# Designing a nanobody against an HMA domain

A methionine stands out on one face of the target, an HMA domain-containing protein. It sits in a short loop between a phenylalanine and a leucine, forming a hydrophobic patch beside a sheet of strands and a helix. The binder is a nanobody (VHH) of 120 residues. None of these designs has been made or assayed, so every structure and outcome is computed.

Target sequence: MKKTYKIEVDCASCALKMEDATKTVEGVKDACVNFMLQKMTVEFGDGQDDKKVMKAVLKACRKVEDDCEIEF

Starting nanobody: DVQLVESGGGLVQPGGSLRLSCAASGDIFYIPLMGWYRQAPGKQRELVATILSDGSTLYADSVKGRFTISRDNAKNTVYLQMNSLRPEDTAVYYCNAWVEYSADYIDAYWGQGTLVTVSS

Backbone model:
């Protein structure tokens, strides 16, 4: 299952760091983050609770940019 | 379903040029953004260039003045003209596209990559 979210990202290198960080979160199979579009895609593992996983994703993205917001 | 097919990679001498192409095909309503990323062995993937459907571009500092991104909206194709190539440009180059299936649904796709080797 894939879902796309609005995400606040300040630069292209930050977007790649957030993408890499998101891929490390349990329950995430894959992710893509784009700075120019301010969008993030997340592919969830089977049987995952997407809202619970996205809370962990937001925490991981905030380690890259501490004021990051994701609309989920 | 959407598929991205890259072409144009190869072996080239320092100072040489290559032109990469990537065509998107499938169930496509609109492609707001296409781009090129690269990954050298043992390194993180990095942005090379992106282009919006309106022609607005963003380049990595390391390629400005040497690389030019362009797109043909009628063919859903993005190009990367790479001039003045250096050994540090050696990487697998990946096409990326953000594709709308319908007006309200967008997703990101990656090609399989094309190898560019800059070596004498």

Residues are numbered sequentially along each chain, not by an antibody scheme. At the start, the binder's Leu33, Leu52 and Leu58 gather around the target's Met36, its CDR3 lies across the sheet, and its framework meets the helix. Each candidate is made from the incumbent, the best design so far, and compared with it.

## Candidate 1

What happens when the binder takes two edits, leucine 33 to alanine in CDR1 and tyrosine 105 to asparagine in CDR3?

Predicted binding hardly changes, and the starting design remains the incumbent. Leu33 rests against the target's Asn34, Met36 and Leu37, whereas the small alanine reaches only Leu37. Tyr105 grazes the target's Lys2, and asparagine finds no lasting partner. Those lost contacts seem dispensable here, although the pairing could mask opposing effects.

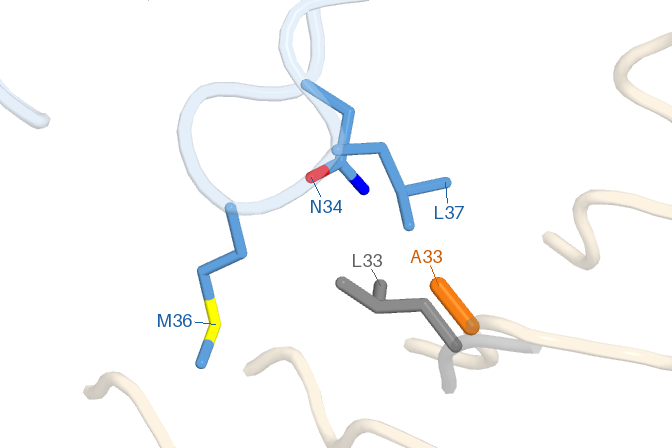
Leucine 33 to alanine beside the target's Asn34, Met36 and Leu37, with the old side chain in gray, the new in orange and target residues in blue. The close-ups each come from a single predicted structure, whose polar contacts are dashed; the text counts only contacts that most of the models share.

## Candidate 2

How does serine 56 to threonine, in the binder's CDR2, affect the design?

The calculation has no real preference, so the incumbent stays. Both side chains only brush the target's Met36. Threonine adds a methyl group, which apparently finds little to do at the rim of the interface.

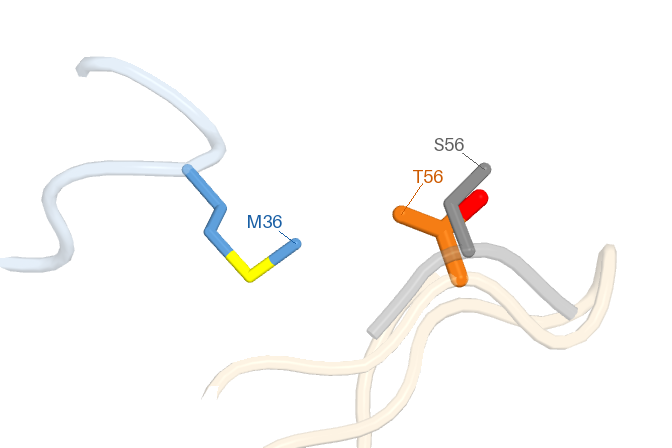
Serine 56 to threonine, shown with the target's Met36.

## Candidate 3

What follows from threonine 50 to arginine in CDR2?

This edit is predicted to impair binding severely and is discarded. The binder's Thr50 lightly touches the target's Met36, but with arginine the complex cannot be placed reliably, so there are no new contacts to interpret. A long, charged side chain plausibly fits poorly so near a hydrophobic loop.

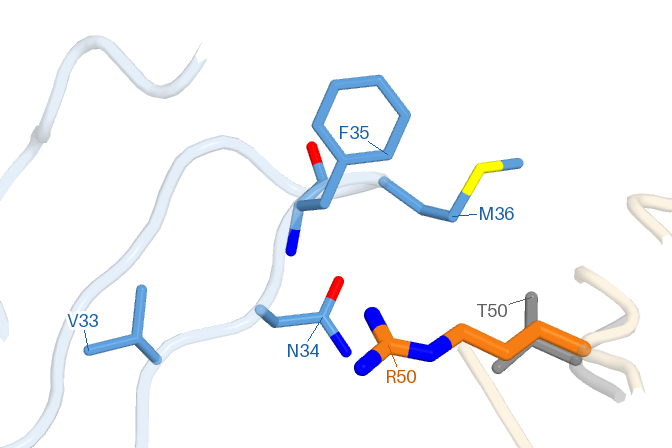
Threonine 50 to arginine, with the target's Val33, Asn34, Phe35 and Met36.

## Candidate 4

How does the calculation treat alanine 108 to leucine in CDR3?

It disfavors the edit, and alanine is retained. The binder's Ala108 lies against the target's Cys32. Leucine keeps that contact, reaches Thr41 and forms a backbone hydrogen bond to Lys2, while the binder's Asp107 gains a hydrogen bond to the target's Thr4.

However, Asp107 loses its salt bridge to Lys2, and the binder's Trp98 and Leu58 lose their hold on the target's Cys32 and Phe35, respectively. The added bulk may shift the nanobody enough to outweigh the local gains.

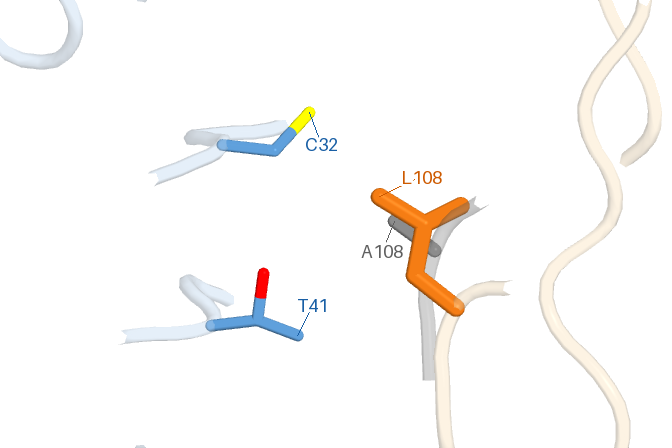
Alanine 108 to leucine, next to the target's Cys32 and Thr41.

## Candidate 5

What is the effect of tyrosine 105 to arginine in CDR3?

The modelled interaction is about as strong as before, and the incumbent stands. Arginine gives up tyrosine's faint contact with the target's Lys2 and settles on nothing else. The binder's Asp107 trades its Lys2 salt bridge for a hydrogen bond to the target's Thr4. The binder's Ala108 also picks up the target's Thr41, while its Leu33 lets go of Asn34. These small exchanges appear to balance.

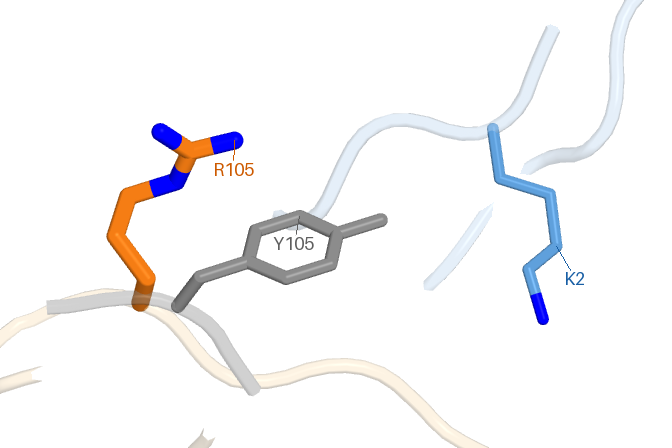
Tyrosine 105 to arginine, drawn with the target's Lys2.

## Candidate 6

Where does aspartate 107 to glutamate, in CDR3, leave the design?

It is roughly level by the score, and the edit is not kept. The binder's Asp107 lies against the target's Lys2 and forms a salt bridge with it. Glutamate carries the same charge on a longer arm, yet merely skims Lys2 and Thr41. The bridge may be worth little, as is common where water competes for charged groups.

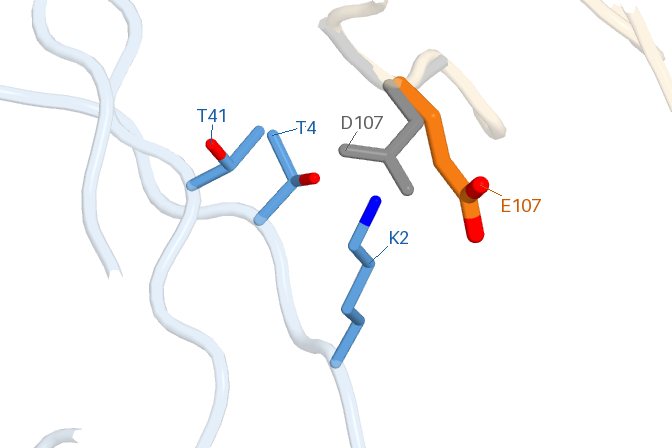
Aspartate 107 to glutamate, with the target's Lys2, Thr4 and Thr41.

## Candidate 7

What comes of combining serine 56 to threonine with leucine 58 to methionine, both in CDR2?

The modelled interaction gets weaker, and neither edit is carried forward. The binder's position 56 still only grazes the target's Met36. Leu58 nestles against the target's Phe35 and Met36, while methionine keeps Met36 but exchanges Phe35 for Ala12 in the helix.

Because threonine alone makes no difference in candidate 2, methionine is the likelier cause. Its flexible, unbranched chain may suit the aromatic ring less well than leucine's shape does.

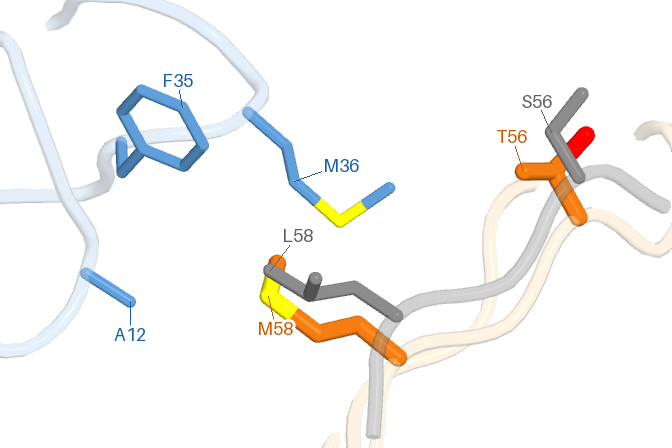
Leucine 58 to methionine and serine 56 to threonine, with the target's Ala12, Phe35 and Met36.

## Candidate 8

How does the design respond to aspartate 107 to serine in CDR3?

Predicted binding is essentially unchanged, as is the incumbent. Serine has no charge to pair with the target's Lys2 and makes only glancing contact with Lys2, Thr4 and Thr41. Together with the glutamate result, this suggests that the interface does not depend on an acid here.

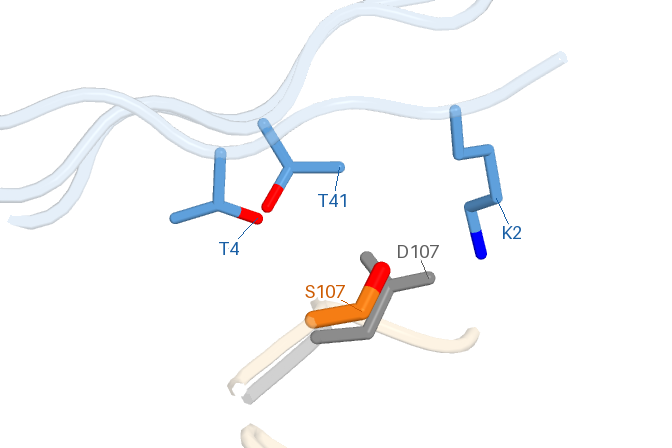
Aspartate 107 to serine, near the target's Lys2, Thr4 and Thr41.

## Candidate 9

What does isoleucine 106 to tyrosine do in CDR3?

The edit is predicted to improve binding greatly, and this candidate becomes the incumbent. The binder's Ile106 makes a backbone hydrogen bond to the target's Thr4 and leans on Lys39. Tyrosine preserves both interactions and also lies against Thr4.

A broad ring can cover threonine's methyl group and the hydrocarbon stem of lysine, while its hydroxyl tolerates polar surroundings. Fuller coverage of the two strands probably contributes, though the change in contacts is modest for so large a gain.

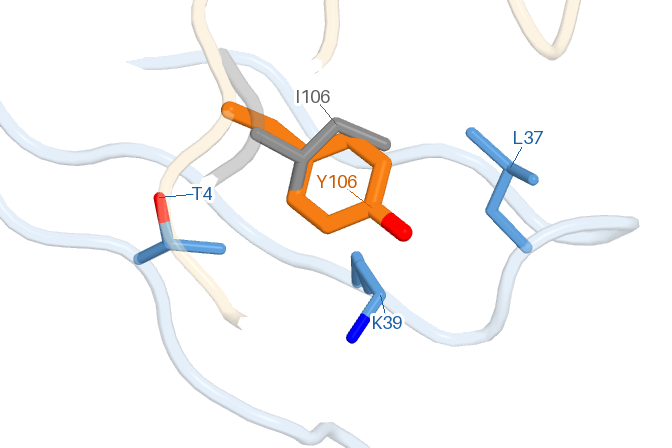
Isoleucine 106 to tyrosine, with the target's Thr4, Leu37 and Lys39.

## Candidate 10

With Tyr106 in the binder, how does the neighboring edit tyrosine 105 to phenylalanine fare?

The candidate is superior by the score and takes over as incumbent. Tyr105 only brushes the target's Lys2 and Thr4, whereas phenylalanine sits firmly against Lys2. Without the hydroxyl, the ring may settle more easily along the nonpolar part of the lysine.

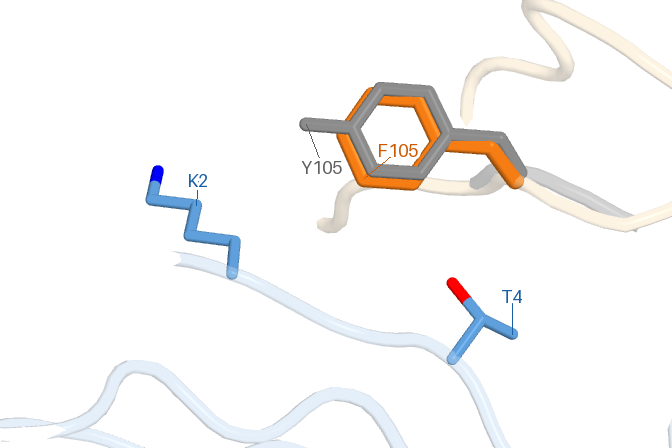
Tyrosine 105 to phenylalanine, beside the target's Lys2 and Thr4.

## Candidate 11

What results from serine 56 to threonine in CDR2 together with aspartate 107 to tryptophan in CDR3?

The calculation favors the pair, and both edits enter the incumbent. The binder's Thr56 just touches the target's Met36, as serine does. Tryptophan forfeits the salt bridge but stays against the target's Lys2 and spreads over Thr41, Val42 and Glu43.

Since threonine alone is neutral in an earlier background, tryptophan is the probable source of the gain. Its large, flat ring system can cover a stretch of sheet beyond the reach of aspartate, glutamate or serine.

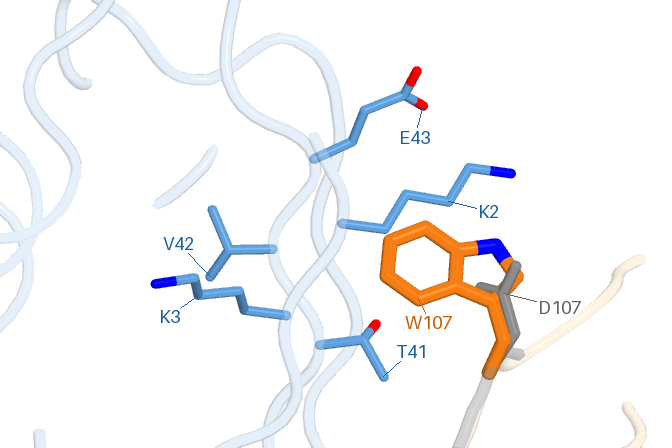
Aspartate 107 to tryptophan, with the target's Lys2, Lys3, Thr41, Val42 and Glu43.

## Candidate 12

What happens with leucine 33 to tryptophan in CDR1?

Binding is predicted to be impaired, so leucine stays. Tryptophan meets the same target residues as leucine: Asn34, Met36 and Leu37. Nearby, the binder's Thr50 closes in on Met36, but its Leu58 loses the target's Phe35. Given that alanine is tolerated in candidate 1, extra bulk here may disturb the fit around the loop without reaching any new partner.

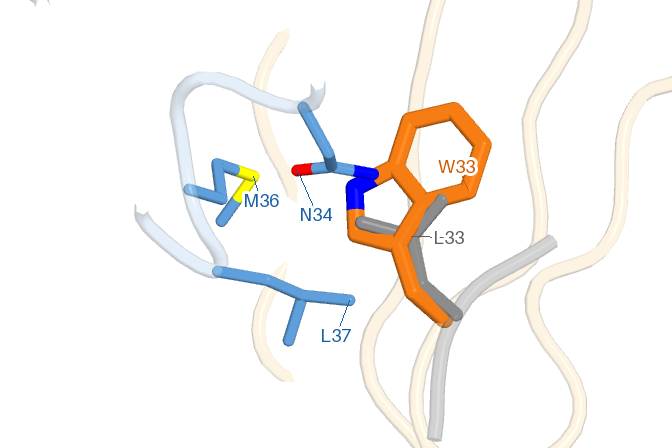
Leucine 33 to tryptophan, against the target's Asn34, Met36 and Leu37.

## Candidate 13

How does leucine 58 to isoleucine, in CDR2, compare with the incumbent?

It is far inferior by the score and is dropped. Isoleucine still contacts the target's Phe35 and Met36, so its immediate partners do not explain the result. Elsewhere, the binder's Trp98 loses the target's Met40 and Thr41, and its Trp107 loses Val42. New contacts do not make up the difference: the binder's Thr50, Asp104 and Tyr106 gain, respectively, packing with Met36, a salt bridge to Lys39 and a backbone hydrogen bond to Thr41.

Isoleucine branches closer to the backbone than leucine does, which may alter how the whole nanobody is seated.

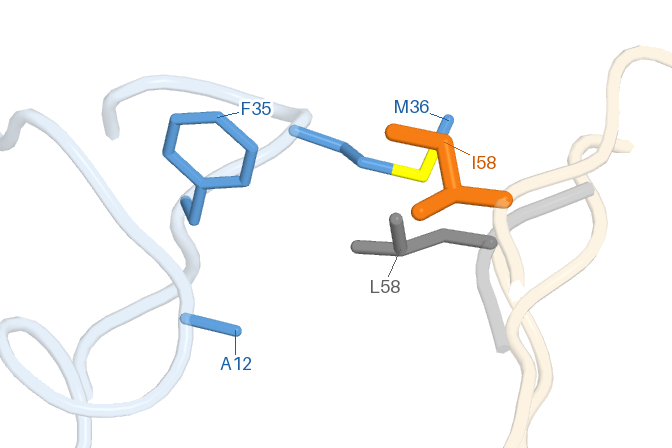
Leucine 58 to isoleucine, with the target's Ala12, Phe35 and Met36.

## Candidate 14

What does tryptophan 107 to serine do at this CDR3 position?

The modelled interaction weakens, and the incumbent keeps its tryptophan. Broad contact with the target's Lys2, Thr41, Val42 and Glu43 shrinks to a light touch on Lys2 and Thr41, and a new salt bridge from the binder's Asp104 to the target's Lys39 does not compensate. With Thr56 unchanged in the binder, this comparison isolates tryptophan's value and supports the reading of candidate 11.

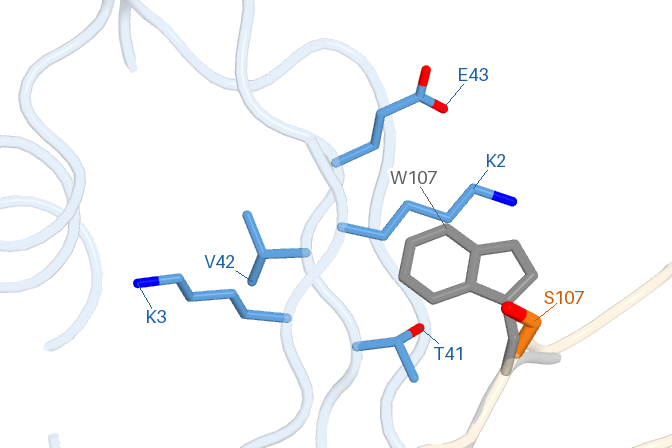
Tryptophan 107 to serine, with the target's Lys2, Lys3, Thr41, Val42 and Glu43.

## Candidate 15

What is the outcome of phenylalanine 105 to histidine in CDR3?

Histidine is disfavored by the calculation, so phenylalanine remains. The binder's Phe105 rests on the target's Lys2, but histidine leaves that residue and only grazes Thr4. Like tyrosine, it is a more polar ring, which suggests that the benefit here comes from nonpolar surface and not from aromatic character alone.

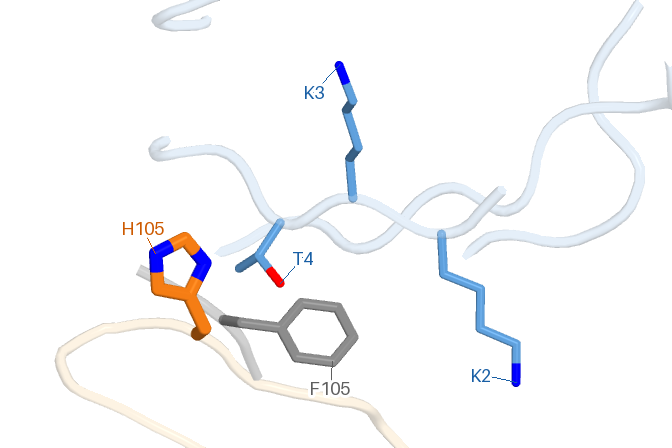
Phenylalanine 105 to histidine, near the target's Lys2, Lys3 and Thr4.

## Candidate 16

What does the calculation make of threonine 56 to proline in CDR2?

It rates the two about equally, and threonine stays. Proline restricts the backbone and removes a hydroxyl, yet keeps the same marginal contact with the target's Met36. Serine, threonine and proline all seem acceptable at this peripheral position.

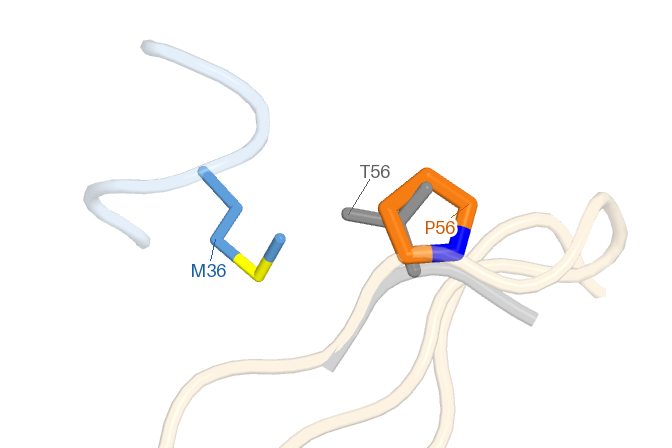
Threonine 56 to proline, shown with the target's Met36.

## Candidate 17

What follows from threonine 57 to lysine in CDR2?

The modelled interaction neither strengthens nor weakens appreciably, leaving the incumbent in place. The binder's Thr57 makes slight contact with the target's Met36, and lysine makes no persistent contact. Unlike the arginine at position 50, this charge can probably point into water.

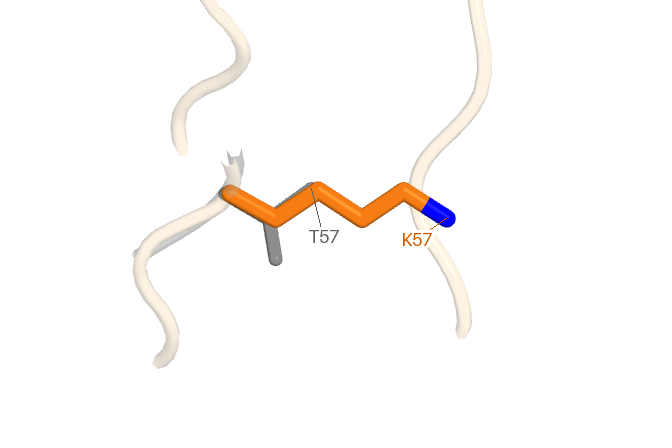
Threonine 57 to lysine, with no target residue close enough to be drawn.

## Candidate 18

How does the design fare with asparagine 96 to isoleucine and tryptophan 98 to glutamate, both in CDR3?

The pair is predicted to impair binding drastically and is rejected. In the incumbent, Asn96 only brushes the target's Cys32, while Trp98 lies across Cys32, Val33, Asn34, Leu37, Lys39, Met40 and Thr41. The edited nanobody has no dependable modelled position on the target. Replacing that central ring with a smaller, charged group is the likely cause, but neither edit is tried alone.

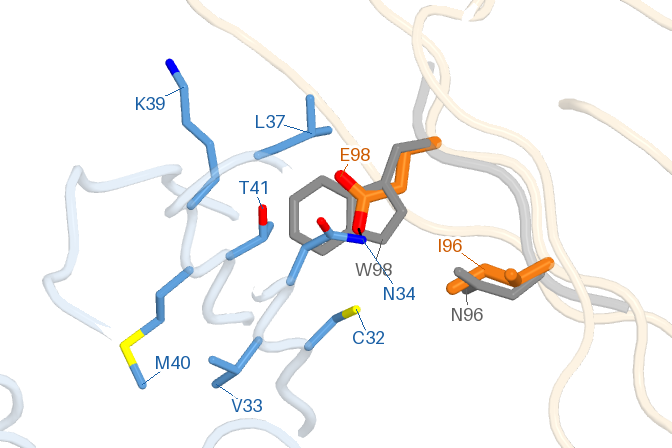
Tryptophan 98 to glutamate and asparagine 96 to isoleucine, with the target's Cys32, Asn34, Leu37, Lys39 and Thr41 among the residues drawn.

## The resulting design

The best design is candidate 11, which carries Thr56, Phe105, Tyr106 and Trp107. It is far superior to the start by the score, and its interface is predicted with confidence.

Final nanobody: DVQLVESGGGLVQPGGSLRLSCAASGDIFYIPLMGWYRQAPGKQRELVATILSDGTTLYADSVKGRFTISRDNAKNTVYLQMNSLRPEDTAVYYCNAWVEYSADFYWAYWGQGTLVTVSS

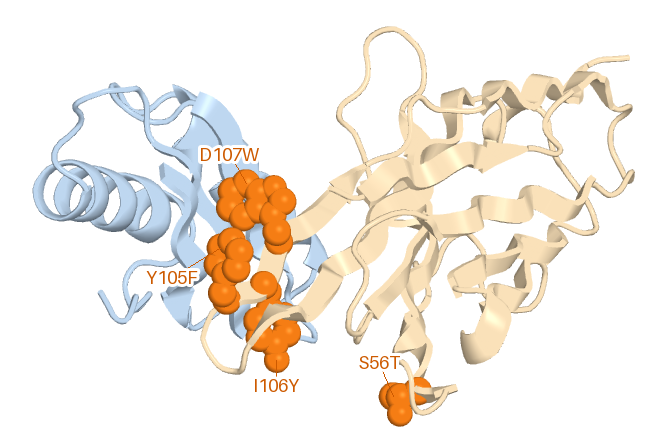
The whole final complex, with the target in pale blue, the binder in pale orange and the side chains that differ from the start as orange spheres.

## What this target wants from a binder

The predictions favor aromatic coverage of the target's sheet. The binder's Trp98 spans the center, Phe105 meets the target's Lys2, Tyr106 covers Thr4 and Lys39 while keeping its backbone hydrogen bond, and Trp107 extends from Lys2 across to Glu43. Although this surface carries charges, broad packing at position 107 does better than a salt bridge. Beside the target's Cys32, the binder's position 108 is better as alanine than as leucine.

Around the target's Phe35, Met36 and Leu37, the predictions favor moderate hydrophobic side chains, supplied by the binder's Leu33, Leu52 and Leu58. Shape appears especially important at position 58, whereas positions 56 and 57 accept the substitutions tried. The binder's framework completes the interface, with Tyr37 on the target's Leu16, Leu47 on Ala12, Trp110 on Cys32 and Arg45 paired with Glu19, though none of these is probed by an edit.

The calculations argue against arginine at binder position 50, tryptophan at 33, isoleucine or probably methionine at 58, more polar rings at 105, a small side chain in place of Trp107, and replacing Asn96 and Trp98 together with isoleucine and glutamate.